Nanobody variants against an RNA-binding S4 domain-containing protein

The surface this nanobody covers runs from the end of a helix across neighbouring loops and strands, mixing charged side chains with glycines and a proline. It belongs to an RNA-binding S4 domain-containing protein from unclassified Candidatus Eisenbacteria.

Target sequence: MRFDLALFELRLFKSRTAAQEAIERGDARLNGGPVKPSHALKPGDRVTVAHGDRARTYEVLGLPRRGLGKEAARALVREIGEA

Starting nanobody: EVQLVESGGGLVQAGGSLRLFCAASGFTVSKYHQAWLRQAPGKRREWVADILANIIIWYADSVKDRFTISRDNAKNTVSLQMNSLKPEDTAIYFCARHKNPKEVVLADTDDKEVYWGQGTQVTVSS

Computed backbone of the complex, before any changes:
């Protein structure tokens, strides 16, 4: 699944366009590094989302499907580490 | 004219250290994202680390805890301290900046969208 679509379907961004722009700015990283919005996301990947100088990292537990409810989508990620 | 010039490469034994420097001219280094990438002979270019304009720093997993990126705004330079060097770190190291100040450099970003330095060779012998 494309990284930009996955970020949207996992409810980490409010739109696919917002996810795509964040990826291009370097505000969304996959396994610590920058990738294209089209990069394939896999279960076990780490996603980091930065807002300004703060960042949160999630482990992807499964791939989302379109039309997934908010609670089901939240169950597919786990925030990593202590903030 | 935007220019990036790398220096500090050389030959070092495994376990040793080197410090690379990237001297920037034609722009203020703190206003852009700066990246270090590397390419070993016969291999694809690899992203190593970047320091964003908002001071957030990222490292590739393969160099995390061994390499440290830093920025000196007074000298308009970015540096890469490389410790505990391994033969696998042997490569030409490039500093790079995306032409669009809002974007980061990827290993596969189109070269015409990026300002590249000429590179500095790092060779780690076993």

Numbering is sequential along each chain and follows no antibody scheme. At the start, binder Asp50, Asp61 and Asp108 form salt bridges with target Arg29, Arg46 and Lys36, respectively, while binder Trp47 lies against target Gly32, Gly33 and Pro34. All complexes here are computer models, and all outcomes are predicted from them rather than measured.

Each candidate adds mutations to the running best nanobody and is compared with it.

1. Q: What does N54R/E103L do? A: Predicted affinity increases, and both mutations are carried forward. In CDR2, Asn54 has no stable contact, whereas Arg54 forms a salt bridge with target Asp27. In CDR3, Glu103 sits near the like-charged target Glu24, whereas Leu103 packs against it. Added attraction and relieved repulsion may both help, but their shares cannot be separated.

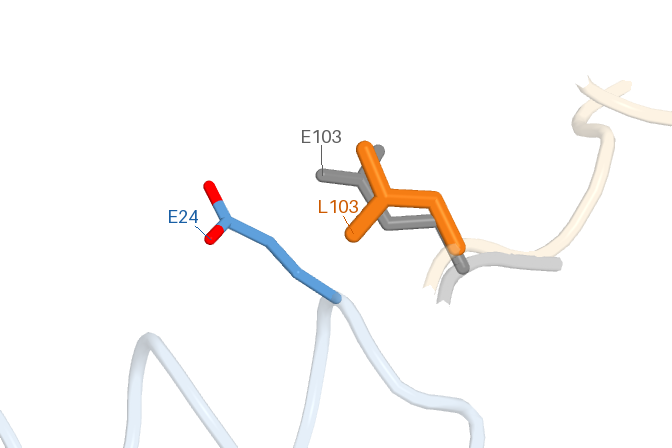
E103L beside target Glu24, with the old side chain gray, the new one orange and the target residue blue. Dashes in these pictures mark polar contacts in a single prediction; some don't hold up in repeat predictions, and the text doesn't count them.

2. Q: How does W58F/V104A fare? A: Predicted affinity decreases sharply. Phe58 in CDR2 keeps the tryptophan's contacts with target Arg29 and Thr48. Ala104 in CDR3 keeps the backbone hydrogen bond to target Glu24 but loses valine's packing against target Arg25 and Gly26. The binder shifts, and its Leu106 leaves target Val35 and Lys36. This pair alone cannot show which mutation is responsible.

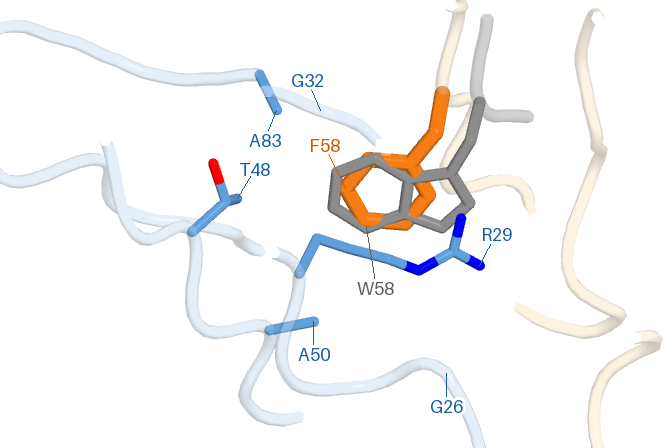
W58F, with target residues including Arg29 and Thr48.

3. Q: What follows from K102D/L106W in CDR3? A: There is a large decrease in predicted affinity. Either residue at 102 only grazes target Glu24 and Arg25. Trp106 keeps leucine's contacts with target Pro34, Val35 and Lys36 and adds Glu24 and Pro37. The ring may fit poorly despite touching more, or Asp102 may repel target Glu24.

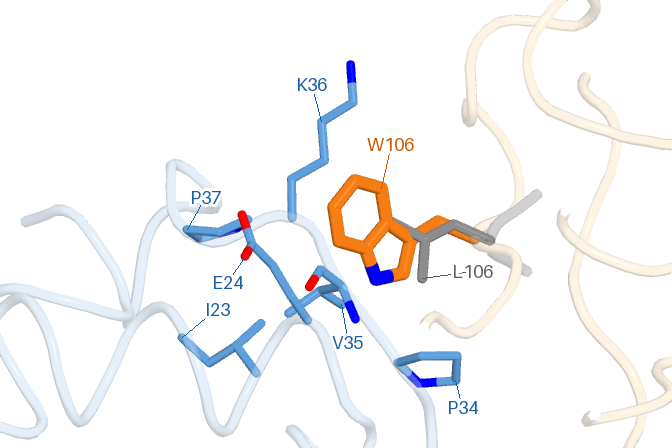
L106W, with target Glu24 and Pro34 through Pro37.

4. Q: And D50W/L106I? A: Predicted affinity decreases steeply. Previously, Asp50 in CDR2 pairs with target Arg29 and Leu106 rests on target Pro34 through Lys36, but this candidate cannot be placed reliably. Losing the charge pair is a plausible cause, though the branching of Ile106 could matter too.

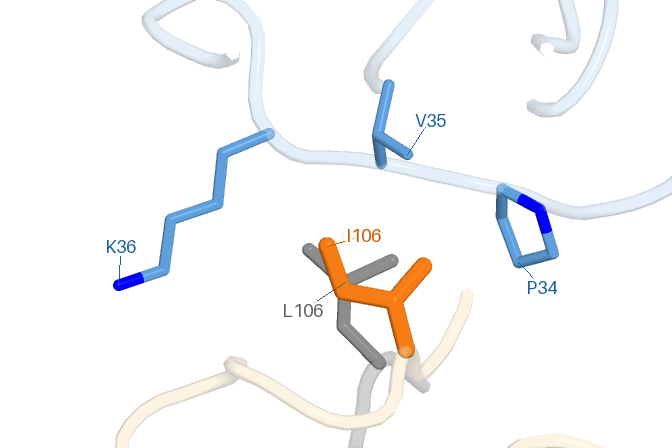
L106I, with target Pro34, Val35 and Lys36.

5. Q: What happens with D50E alone? A: A large decrease in predicted affinity results. Glutamate retains the charge that pairs Asp50 with target Arg29, yet the model finds no dependable binding arrangement. Its extra methylene group probably suits the local geometry less well.

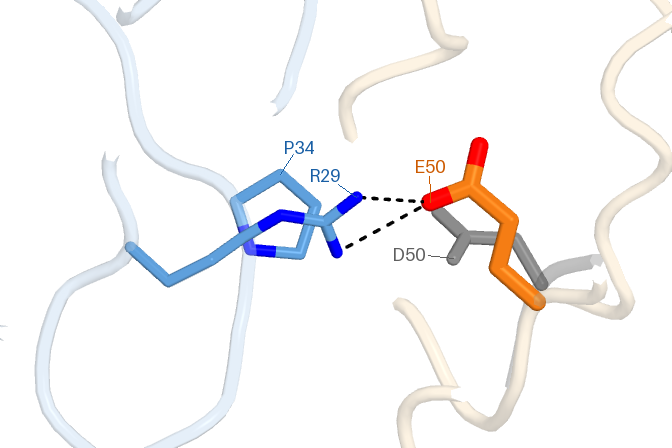
D50E, with target Arg29 and Pro34.

6. Q: How does W58E compare? A: Predicted affinity decreases greatly. Trp58 lies against target Arg29 and Thr48, while the glutamate's contacts are uncertain. Although an acid might seem a natural partner for arginine, this position appears to prefer an aromatic face.

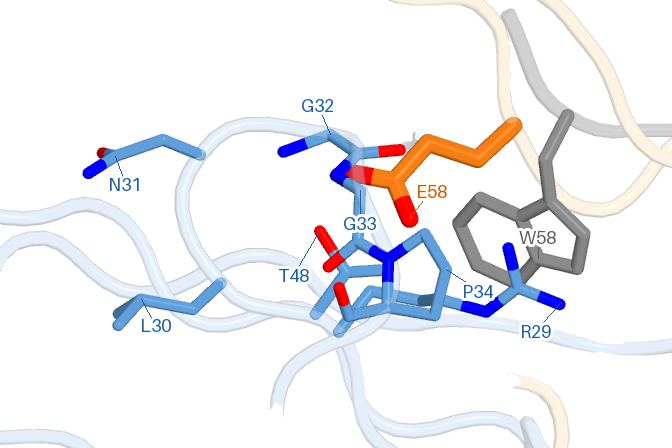
W58E overlaid on the earlier pose, near target Arg29 and Thr48.

7. Q: What is the effect of T109M in CDR3? A: Predicted affinity increases, and Met109 joins the running best. Neither threonine nor methionine makes a lasting target contact, and binder Asp108 loses its packing against target Lys36. The contacts do not explain the gain.

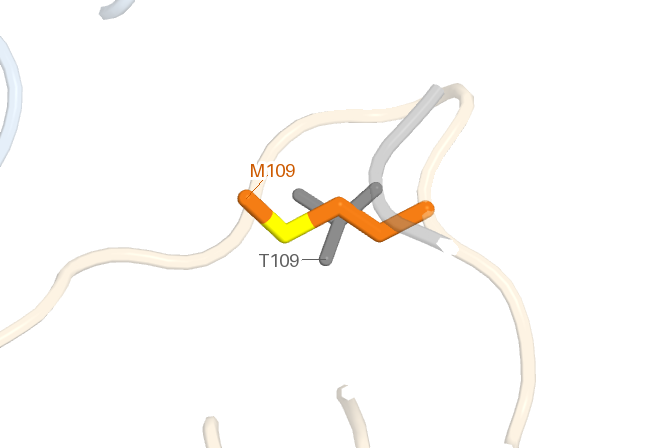
T109M, with no target residue near enough to draw.

8. Q: Where does I56V in CDR2 leave the design? A: Predicted affinity is essentially unchanged, so Ile56 stays. Isoleucine just brushes target Gly52 and valine has no persistent contact, suggesting that this touch contributes little.

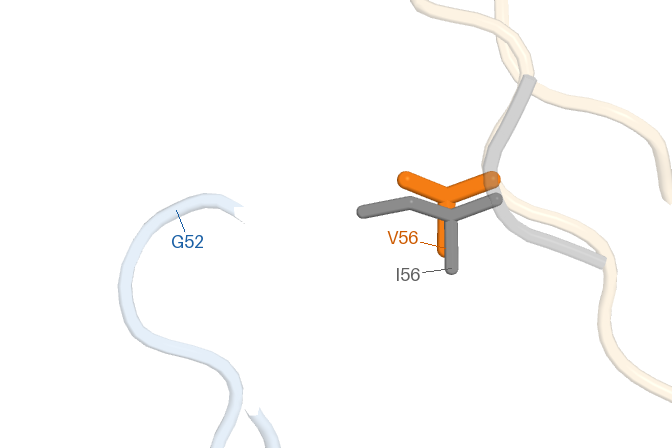
I56V, with target Gly52.

9. Q: What comes of D50R/Y59I? A: Predicted affinity decreases sharply, and no trustworthy placement emerges. Tyr59 in CDR2 only skims target Gly32, whereas Asp50 forms the salt bridge with target Arg29. Setting arginine opposite arginine is the likelier problem, although neither mutation is tested alone.

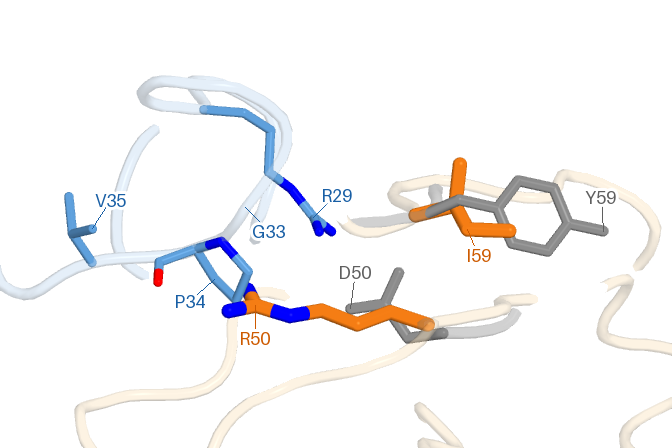
D50R/Y59I overlaid on the earlier pose, near target Arg29 and Gly33 through Val35.

10. Q: How does H33W in CDR1 perform? A: It brings a large decrease in predicted affinity. His33 hardly reaches target Arg25, while Trp33 hydrogen-bonds to that residue's backbone and packs against target Gly26 and Arg29. These added contacts do not explain the loss, though the bulky ring might disturb the surroundings of target Arg29.

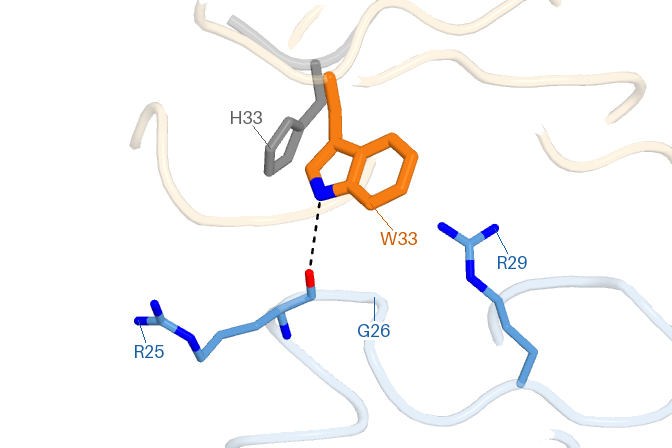
H33W, with target Arg25, Gly26 and Arg29.

11. Q: What about H98N in CDR3? A: Predicted affinity decreases. Neither residue touches the target consistently, so the contacts offer no explanation. His98 might help shape the binder's own loop.

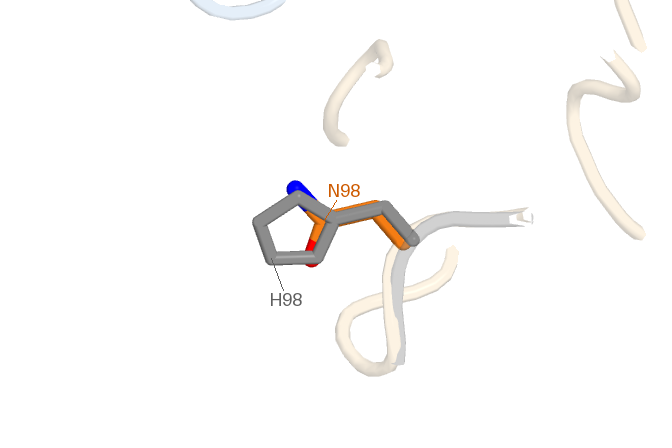
H98N, with no target residue within drawing range.

12. Q: What does L52S/V104T yield? A: Predicted affinity decreases steeply, leaving the binding arrangement uncertain. In the running best, Leu52 in CDR2 lightly touches target Arg25, Gly26 and Arg29, while Val104 packs against target Gly26 and hydrogen-bonds to the backbone of target Glu24. Both mutations add hydroxyl groups where nonpolar surface may be preferred.

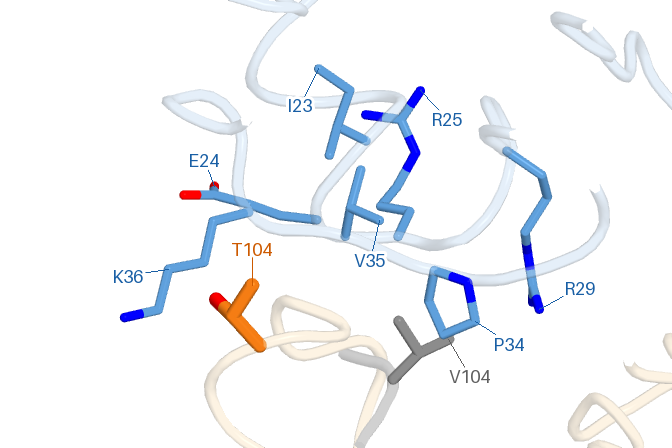
V104T overlaid on the earlier pose, near target Glu24, Arg25 and Pro34.

13. Q: How does W58F fare by itself? A: Predicted affinity increases, and Phe58 is carried forward. The smaller ring gives up contact with target Thr48 but stays against target Arg29, which seems the more important partner. This points toward V104A, or the combination, as the trouble in candidate 2.

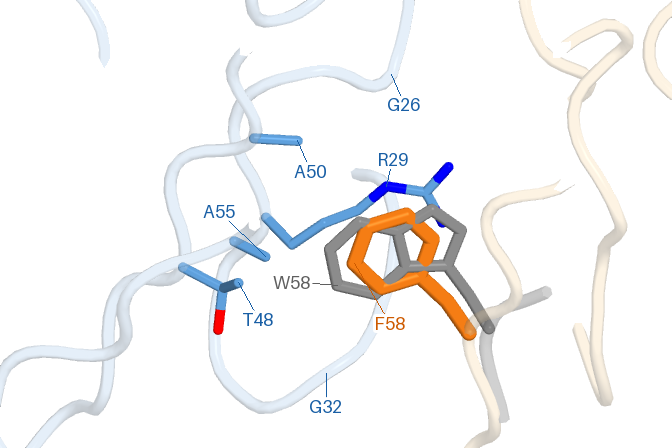
W58F, with target residues including Arg29, Thr48 and Ala50.

14. Q: And V104A by itself? A: The decrease in predicted affinity is large. Val104 combines a backbone hydrogen bond to target Glu24 with packing against target Arg25 and Gly26, and the alanine variant has no reliable placement. Together with candidate 2, this suggests that valine's branched side chain helps seat CDR3.

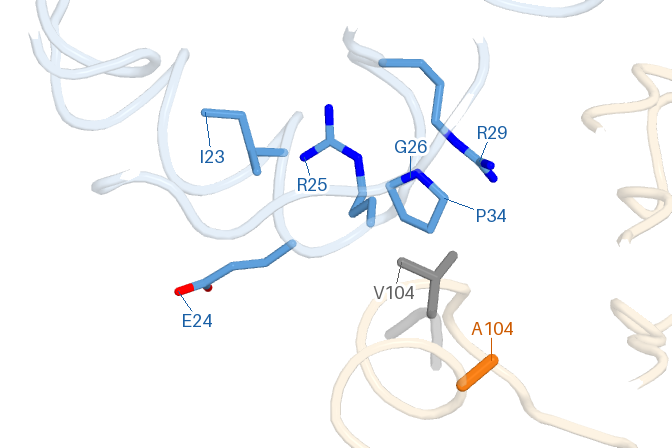
V104A, with target residues including Glu24, Arg25 and Gly26.

15. Q: What results from F58D/L103K? A: Predicted affinity decreases greatly, and the new contacts cannot be read with confidence. Charged residues replace the ring against target Arg29 and the leucine against target Glu24. Both charges look complementary, but they apparently cannot make up for lost packing at one or both positions.

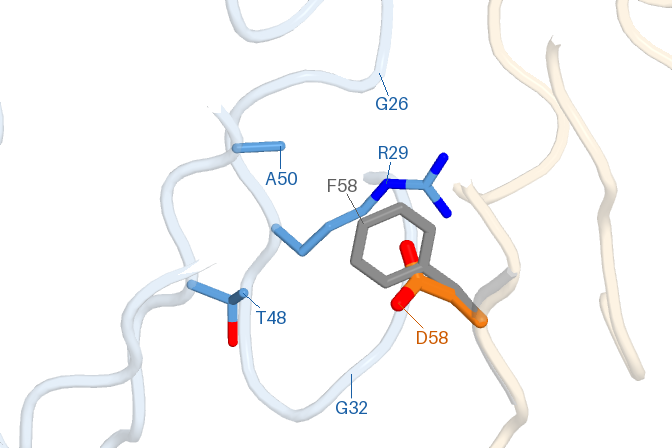
F58D overlaid on the earlier pose, near target Arg29 and Thr48.

16. Q: How does H33W/L52W turn out? A: Predicted affinity decreases sharply. Trp33 makes the same contacts as in candidate 10, while Trp52 loses leucine's light touches on target Arg25 through Asp27 and Arg29. Binder Phe58 gains target Thr48 and binder Val104 gains target Pro34, but binder Arg54 loses its salt bridge to target Asp27 and hydrogen bond to target Gly52. Since H33W is costly alone, the part played by L52W is unclear.

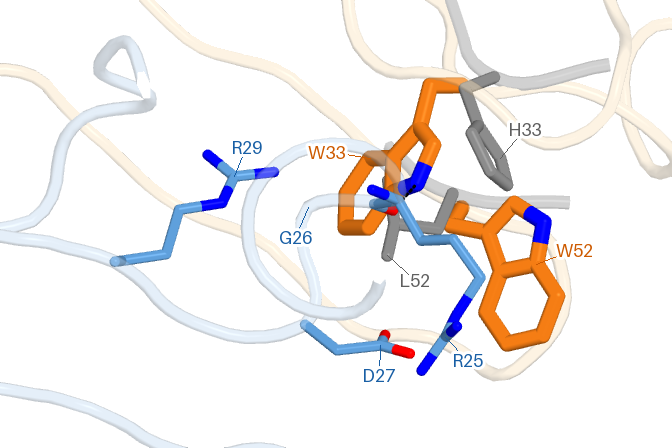
H33W/L52W, with target Arg25, Gly26, Asp27 and Arg29.

17. Q: What does L52I/K102G bring? A: A decrease in predicted affinity follows. Ile52 keeps only the faint contacts with target Asp27 and Arg29, and Gly102, like lysine, grazes target Glu24 and Arg25. Binder His33 gains a hydrogen bond to the backbone of target Arg25, while binder Val104 trades target Arg25 for Pro34. Altered packing or a looser CDR3 could be responsible.

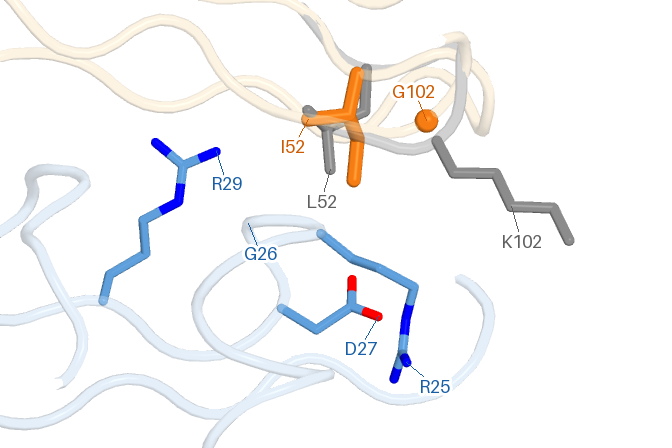
L52I/K102G, with target Arg25, Gly26, Asp27 and Arg29.

18. Q: What does D50E do with Phe58 and Met109 present? A: Predicted affinity decreases, though less severely than in candidate 5. Glu50 preserves the salt bridge with target Arg29, so side-chain length appears to matter even when the charges pair.

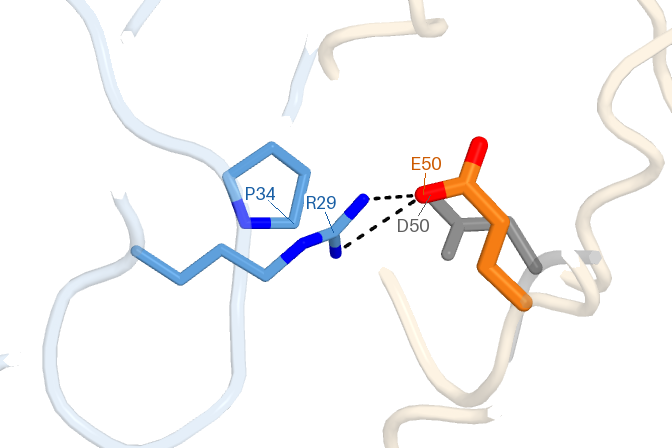
D50E, alongside target Arg29 and Pro34.

The best design overall is candidate 13, which carries N54R/W58F/E103L/T109M. Its predicted affinity is far above that of the start, and its interface is modelled with confidence.

Final nanobody: EVQLVESGGGLVQAGGSLRLFCAASGFTVSKYHQAWLRQAPGKRREWVADILARIIIFYADSVKDRFTISRDNAKNTVSLQMNSLKPEDTAIYFCARHKNPKLVVLADMDDKEVYWGQGTQVTVSS

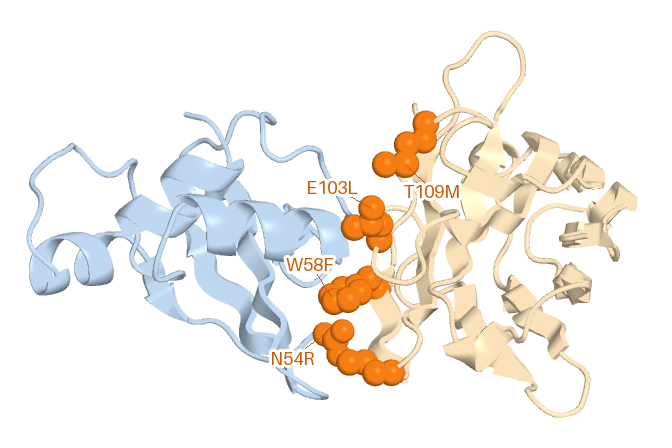
The final complex, with the target pale blue, the binder pale orange and side chains that differ from the start as orange spheres.

The predictions favor a binder that meets target Arg29 with a short acid, Asp50, and an aromatic ring at 58, preferably phenylalanine. At the end of the target's helix they favor Val104, along with the jointly tested Leu103 against target Glu24 and Arg54 opposite target Asp27. Binder Trp47 and Leu106 cover the target loop from Gly32 to Lys36, and binder Asp61 and Asp108 pair with target Arg46 and Lys36, although of these four only Leu106 is varied. Binder Met109 and His98 are preferred for reasons the contacts leave open. The predictions disfavor lengthening or removing the acid at binder position 50, placing an acid at 58, shrinking 104 and putting tryptophan at 33, even though that tryptophan adds contacts.